Client: The target is CcmA, a Cytophagales integral membrane protein involved in cell shape determination, or possibly one domain of it.

Target sequence: MFNKLEEKKSATEMVSSTNVISKETKIVGDIRAAGNIRIEGQLEGLVESKTKIVIGDSATIKGNLQSPEMEISGKVEGEVTCSGTLYLTKTAVILGNISTQKLVIENGATFNGDCRMDAKAGMNSKSGPHEEKSQKQLVSA

Starting minibinder: SELLYEGRDERVGLVLRLRREGDRVLARMTMNGRPVMRGVIPADRPEEEMEKYISNFREMVAYNAQ

Here is the predicted structure of the unmutated complex.
Amino acid sequence: MFNKLEEKKSATEMVSSTNVISKETKIVGDIRAAGNIRIEGQLEGLVESKTKIVIGDSATIKGNLQSPEMEISGKVEGEVTCSGTLYLTKTAVILGNISTQKLVIENGATFNGDCRMDAKAGMNSKSGPHEEKSQKQLVSA
Amino acid sequence: SELLYEGRDERVGLVLRLRREGDRVLARMTMNGRPVMRGVIPADRPEEEMEKYISNFREMVAYNAQ
Repeated sequence: MFNKLEEKKSATEMVSSTNVISKETKIVGDIRAAGNIRIEGQLEGLVESKTKIVIGDSATIKGNLQSPEMEISGKVEGEVTCSGTLYLTKTAVILGNISTQKLVIENGATFNGDCRMDAKAGMNSKSGPHEEKSQKQLVSA
Repeated sequence: SELLYEGRDERVGLVLRLRREGDRVLARMTMNGRPVMRGVIPADRPEEEMEKYISNFREMVAYNAQ
């Protein structure tokens, strides 16, 4: 086996490596990763990936998701923030709000909440330094 | 309320409606009559933001027609 080929594969896997939370796992807390995150189990908290989040059809998330790309087939209760493309497959159930640049919804998916197609602006620090602290208070929640 | 945009594609059963309600625009999409998306557009950039929903609708039509 050639070491350079293994190093190339390892570097590619590091850039696109996948963290998998199995169906029988429950996490209460946060997951932050540079690589892909796939969740088949349960999570209560924040999931953040710098590349892609995949929520399997058996998964349940209570909390927030943040990633440039997402594919959701399971249940999410909370806020979904995607700076690129969010795919909701036919088994997806989203209870909460979505902020994304693009939204693809397959027939069968359920989404109950509001969608805002402006996440790209938040990712780019909208105009540099800006004092918008606390002006977006949600008082009716 | 005022209807500002309605797009539909009968092949995939998708309908997008953008309505002005007060000082904002509400986006609603249905698939085969079932609601699948809703969004809120603040009035400060209505035409630019509406185009994002319309563009996304066209992409959803293309994706679901495959």

Consultant: All structures and outcomes here are computed predictions, not measurements.

Client: Would the binder bind better or worse after p.Met37Asp, p.Arg38Lys and p.Tyr53Met?

Consultant: Worse, it appears, with no reliable pose predicted. In the starting design, our baseline, Met37 on the binder's fourth strand rests against target Leu103, Ile105, Phe111 and Cys115. Its neighbour Arg38 forms a salt bridge with target Asp114, and the helix's Tyr53 hydrogen-bonds to the target's Cys115 backbone. Burying aspartate in that greasy patch is probably costly, though any of the edits could contribute.

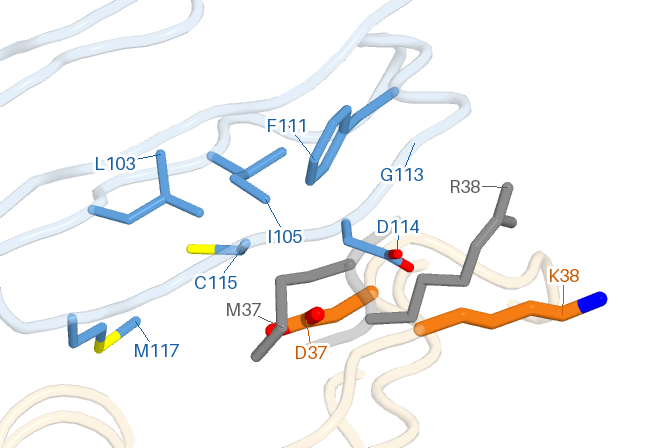
Binder edits p.Arg38Lys and p.Met37Asp laid onto the baseline pose near target Leu103, Ile105, Phe111 and Asp114, with old side chains gray, new ones orange and target residues blue. Only one of the repeated predictions is pictured each time, with dashes for its possible hydrogen bonds; the text counts only contacts that most of the models share.

Client: Does p.Tyr53Ile alone make the binder less effective?

Consultant: Yes, it is predicted to be less effective, and its placement becomes uncertain. Besides bonding to the Cys115 backbone, the binder's tyrosine leans on target Met117. Isoleucine is shorter and has no hydroxyl, so hydrophobicity alone seems insufficient here.

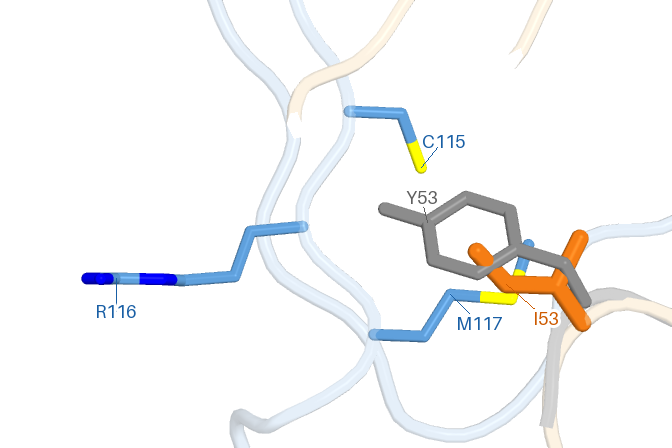
Binder edit p.Tyr53Ile laid onto the baseline pose beside target Cys115, Arg116 and Met117.

Client: What is your best estimate: do p.Arg38Ile and p.Lys52Asn strengthen, weaken or preserve binding?

Consultant: They weaken it, by this estimate, leaving no dependable pose. The binder's Arg38 and, on the helix, Lys52 pair with target Asp114 and Asp118 respectively. Neutral replacements cannot form those salt bridges, which may explain the loss in this baseline.

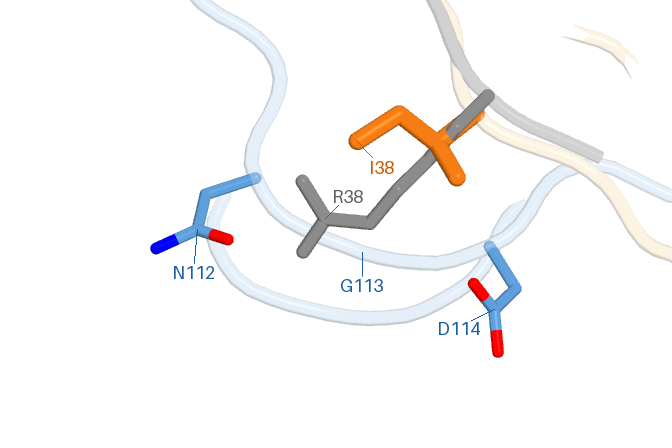
Binder edit p.Arg38Ile laid onto the baseline pose near target Asn112, Gly113 and Asp114.

Client: If a variant with p.Met31Arg and p.Tyr63Lys were built, would it beat the baseline?

Consultant: Probably not; it is predicted to fall short, and no convincing complex emerges. Met31, on the binder's third strand, touches the target's loop at Glu106 and Asn107. Tyr63, late in the helix, lies against target Val104 and hydrogen-bonds to Glu106. Positive charges might seem suited to that glutamate, but perhaps cannot replace the aromatic packing.

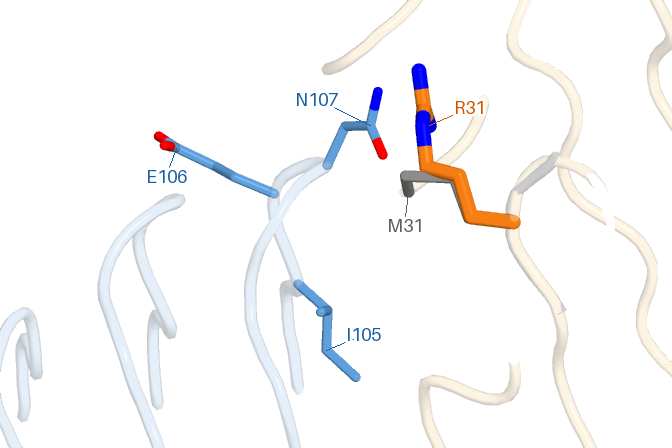
Binder edit p.Met31Arg laid onto the baseline pose beside target Ile105, Glu106 and Asn107.

Client: Could p.Arg38Asn with p.Asn64Phe cost the binder some grip?

Consultant: Yes, the predicted grip loosens, and the pose is unresolved. The binder gives up Arg38's salt bridge to target Asp114 and, near the helix's end, the amide of Asn64, a residue that bonds to the target's Ile105 backbone. This round cannot separate the two effects.

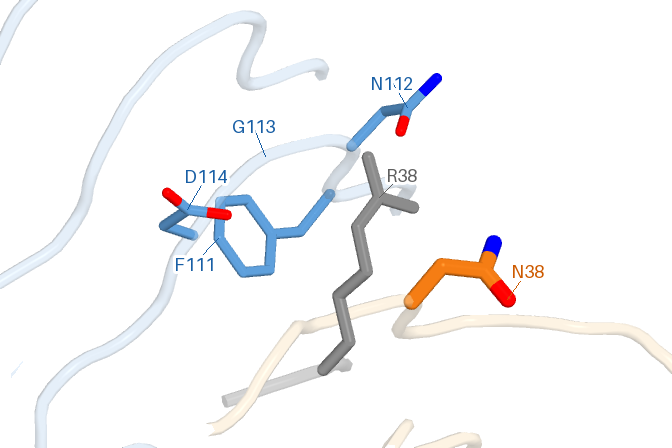
Binder edit p.Arg38Asn with target Phe111, Asn112, Gly113 and Asp114.

Client: Classify p.Val36Ile with p.Arg38Asn as affinity-enhancing, affinity-reducing or neutral.

Consultant: Affinity-reducing, as modelled, with no trustworthy placement. Val36, on the binder's fourth strand, touches target Ile105, and isoleucine is only a little bigger. I suspect the lost pairing with target Asp114 matters more in this baseline, but neither edit is isolated.

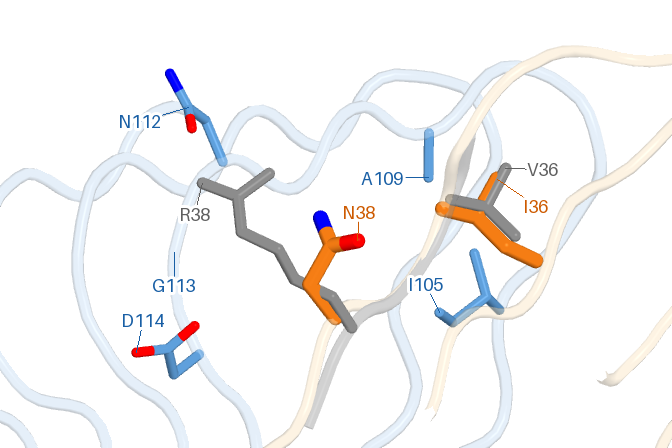
Binder edits p.Arg38Asn and p.Val36Ile laid onto the baseline pose near target Ile105, Ala109 and Asp114.

Client: Would binding be better or worse after p.Met37Ser and p.Arg38Met?

Consultant: Worse, apparently; the prediction settles on no clear pose. Serine is small and polar, so it probably leaves the target's Leu103, Ile105 and Phe111 poorly covered, while methionine at binder position 38 offers target Asp114 no charge. We keep the starting design.

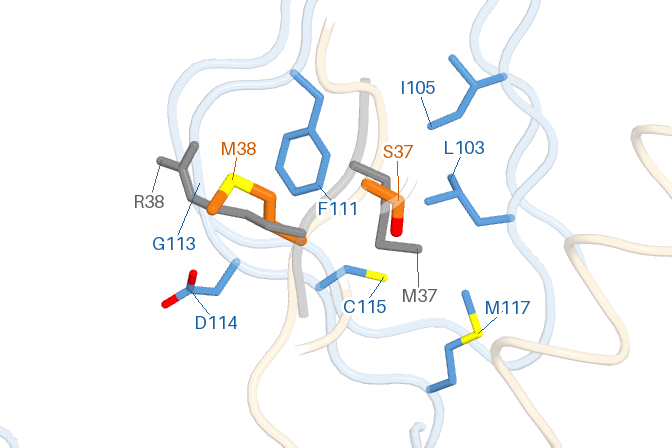
Binder edits p.Arg38Met and p.Met37Ser laid onto the baseline pose near target Leu103, Ile105, Phe111 and Asp114.

Client: Do p.Arg28Glu, p.Glu59His and p.Asn64Phe render the binder less effective?

Consultant: No, far more effective by prediction, and this becomes the baseline. The pose shifts. Binder Phe64 trades asparagine's hydrogen bond for packing across target Val104, Ile105 and Glu106, while binder Tyr63 leaves Glu106 and reaches target Tyr87. On the helix, His59 still touches target Lys102, without the old salt bridge. Position 28, on the third strand, has no lasting contact either way. The added nonpolar packing is a plausible cause, though phenylalanine also featured in a loss alongside p.Arg38Asn.

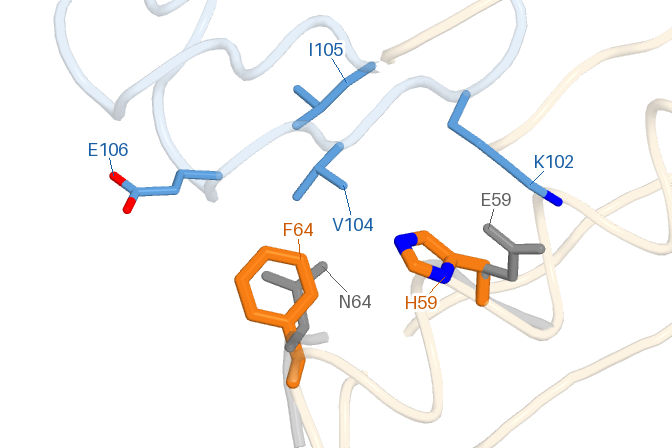
Binder edits p.Asn64Phe and p.Glu59His, with the old binder laid onto the new pose, beside target Lys102, Val104, Ile105 and Glu106.

Client: Would you estimate that p.Arg45Asp and p.Glu49Gln strengthen, weaken or preserve binding?

Consultant: They strengthen it, by this estimate, and both carry forward. The binder helix's Glu49 only grazes target Met117, whereas Gln49 hydrogen-bonds to target Asp118. A neutral amide can donate a bond to a carboxylate that glutamate would tend to repel. Loop position 45 has no persistent contact before or after, so contacts say nothing about its share.

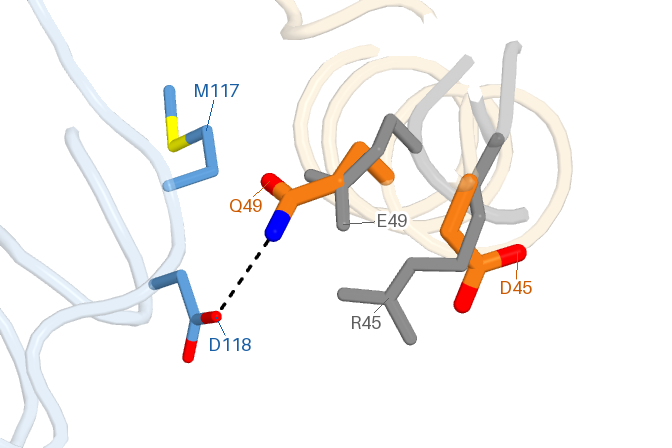
Binder edits p.Glu49Gln and p.Arg45Asp with target Met117 and Asp118.

Client: Would a variant carrying p.Arg34Lys, p.Lys52Asp and p.His59Ser beat the baseline?

Consultant: Probably not; it is expected to fall far short, with no credible pose. Binder Lys52 lies against target Met117 and pairs with Asp118, so aspartate there could turn attraction into repulsion. The other edits may also disturb the bond from Arg34, on the fourth strand, to the target's Ala109 backbone, and His59's contact with target Lys102.

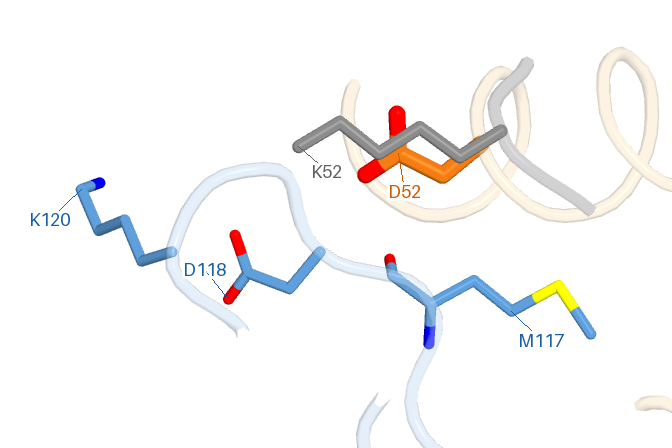
Binder edit p.Lys52Asp with target Met117, Asp118 and Lys120.

Client: Could p.Arg34Gln, p.Met37Gln and p.Asn56Leu loosen the binder's grip?

Consultant: Yes, the modelled grip loosens greatly, and the docking is uncertain. Glutamine at binder position 37 brings a polar tip to target Ile105 and Phe111. Leucine lacks the amide with which Asn56, mid-helix, presumably makes its bond to the target's Leu103 backbone. Arg34's bond to target Ala109 is also at risk, so blame is hard to assign.

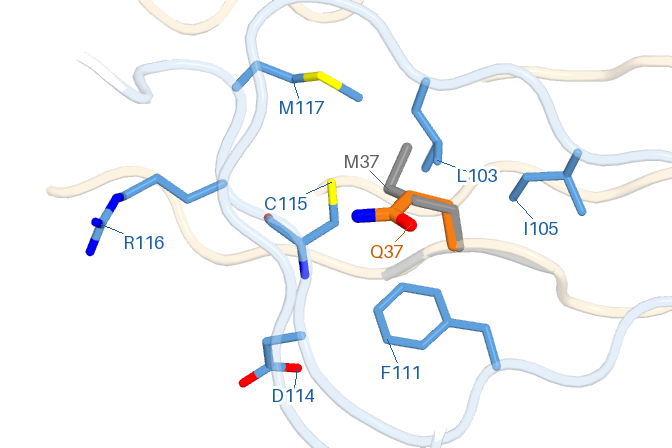
Binder edit p.Met37Gln laid onto the baseline pose among target Leu103, Ile105, Phe111 and Cys115.

Client: How would you classify p.Arg38Ala, p.Asn56His and p.His59Ser together: enhancing, reducing or neutral?

Consultant: Strongly affinity-reducing, by prediction, and again without a firm pose. Alanine removes the binder's salt bridge to target Asp114, and serine offers target Lys102 less surface. Histidine may be too bulky for Asn56's place against target Lys102, Leu103 and Met117. The baseline stands.

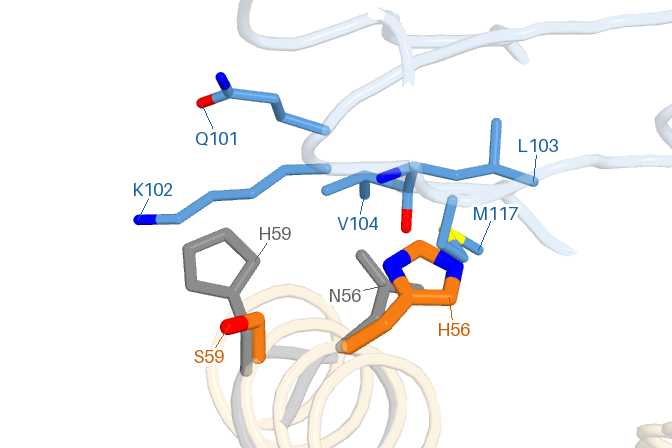
Binder edits p.Asn56His and p.His59Ser laid onto the baseline pose near target Lys102, Leu103 and Met117.

Client: Would the binder do better or worse after p.Val36Ile, p.Gly39Ser and p.His59Asp?

Consultant: Better, the prediction says, so we adopt all three. Binder Ile36 keeps valine's contact with target Ile105 and adds a backbone bond to Phe111. Further along the strand, Gly39 merely brushes target Cys115, whereas Ser39 rests on Phe111. Asp59, like histidine, touches target Lys102. Elsewhere, binder Arg34 gains bonds to target Gly108 and Thr110, while Met37 and Arg38 lose contacts with target Cys115, and Asn56 with Lys102. The strands seem to pair differently, which may explain the gain, though no single edit can claim it.

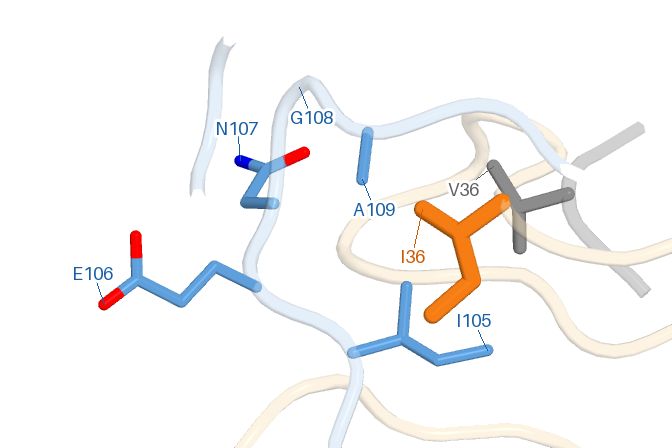
Binder edit p.Val36Ile beside target Ile105 through Ala109.

Client: Does p.Arg38Asn on its own now make the binder less effective?

Consultant: No, it is computed to be more effective, and joins the baseline. By now binder Arg38 has no salt bridge, only backbone bonds with target Phe111 and Gly113. Asparagine keeps those and adds a hydrogen bond to target Asn112. This edit appeared in losing variants while arginine still paired with Asp114, so its value probably depends on how the strands line up.

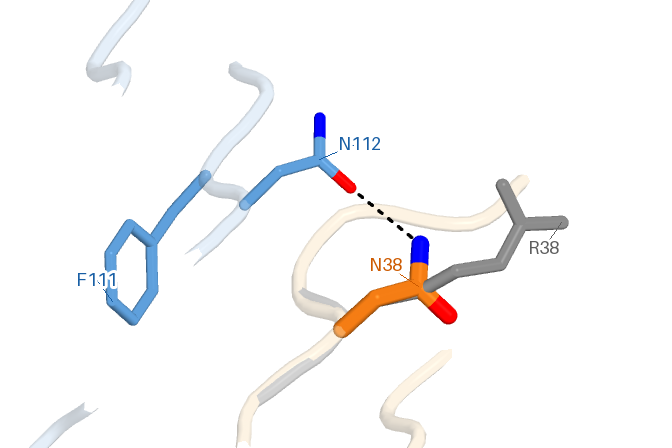
Binder edit p.Arg38Asn with target Phe111 and Asn112.

Client: What is your estimate for p.Met37Trp, p.Lys52Arg and p.Ile54Lys: stronger, weaker or preserved binding?

Consultant: Much weaker, by this estimate, with no pose to rely on. Rigid tryptophan may not fit where the binder's flexible Met37 meets target Ile105 and Phe111. Arginine could disturb Lys52's packing against target Met117 and Asp118. Ile54 makes no regular target contact, so any harm from that helix edit is probably indirect.

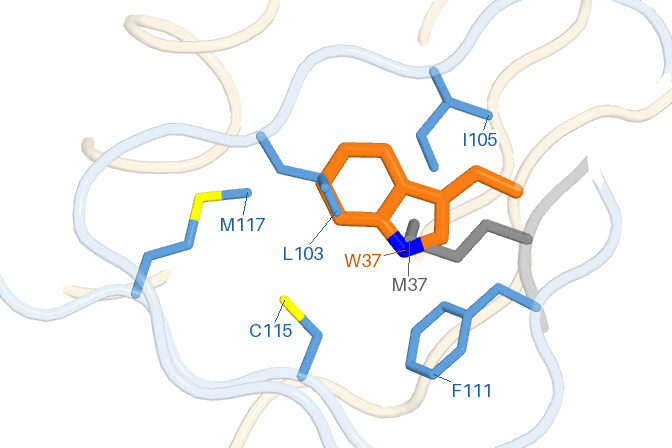
Binder edit p.Met37Trp among target Leu103, Ile105, Phe111, Cys115 and Met117.

Client: Assuming p.Met31Gly and p.Val40Lys were built in, would the result beat the baseline?

Consultant: Most likely yes, on the prediction, and both are kept. The pose shifts, and Lys40, on the binder's fourth strand, retains valine's backbone bond to target Gly113 and adds one to Cys115. Gly31 hardly reaches target Asn107, which methionine lay against. Binder Ile36 gains contact with target Ala109, and Lys52 leaves Asp118. Longer strand pairing may be the benefit, but backbone bonds do not explain why lysine would help.

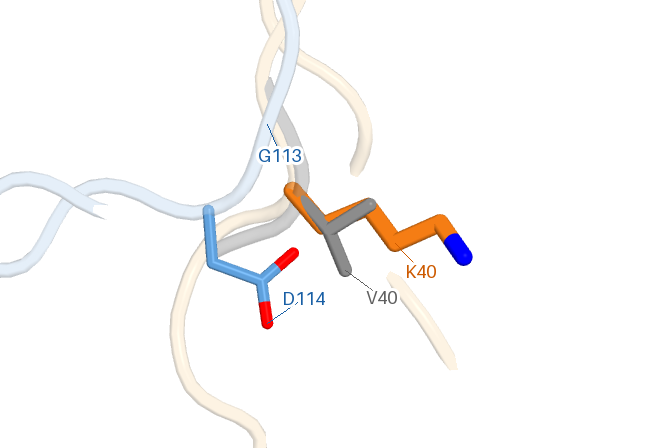
Binder edit p.Val40Lys with target Gly113 and Asp114.

Client: Which design is best overall?

Consultant: This latest baseline. It is predicted to bind far better than the start, with a confidently modelled interface.

Final sequence: SELLYEGRDERVGLVLRLRREGDRVLAEMTGNGRPIMNSKIPADDPEEQMEKYISNFRDMVAYFAQ

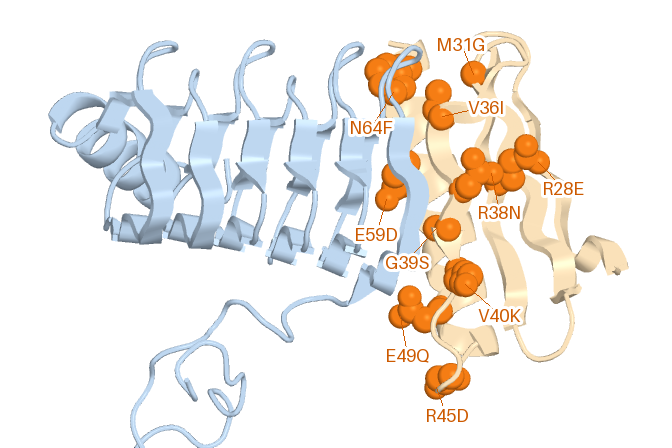
The whole final complex, with the target pale blue, the binder pale orange and side chains that differ from the start as orange spheres.

Client: What does this target want from a binder?

Consultant: The predictions favor a strand that pairs, through binder positions 36, 38 and 40, with the backbone of target Phe111, Gly113 and Cys115. In that alignment, asparagine at 38 suits target Asn112, binder Arg34 bonds to target Gly108, and binder Asp44 pairs with target Arg116.

They also favor nonpolar cover for the target's Leu103, Val104, Ile105 and Phe111, supplied by binder Ile36, Met37, Met60 and Phe64, with Tyr63 reaching target Tyr87. Along the helix, binder Gln49, Lys52, Tyr53 and Asn56 combine packing on target Met117 with hydrogen bonds to the target's backbone.

They argue against replacing Tyr53 with a nonpolar, nonaromatic side chain. More tentatively, because these edits came in groups, they disfavor polar or very bulky residues at 37, leucine or histidine at 56, lysine at 63, and acids at 49 or 52 near target Asp118. Salt bridges appear to depend on the pose: the best design keeps none of those it started with.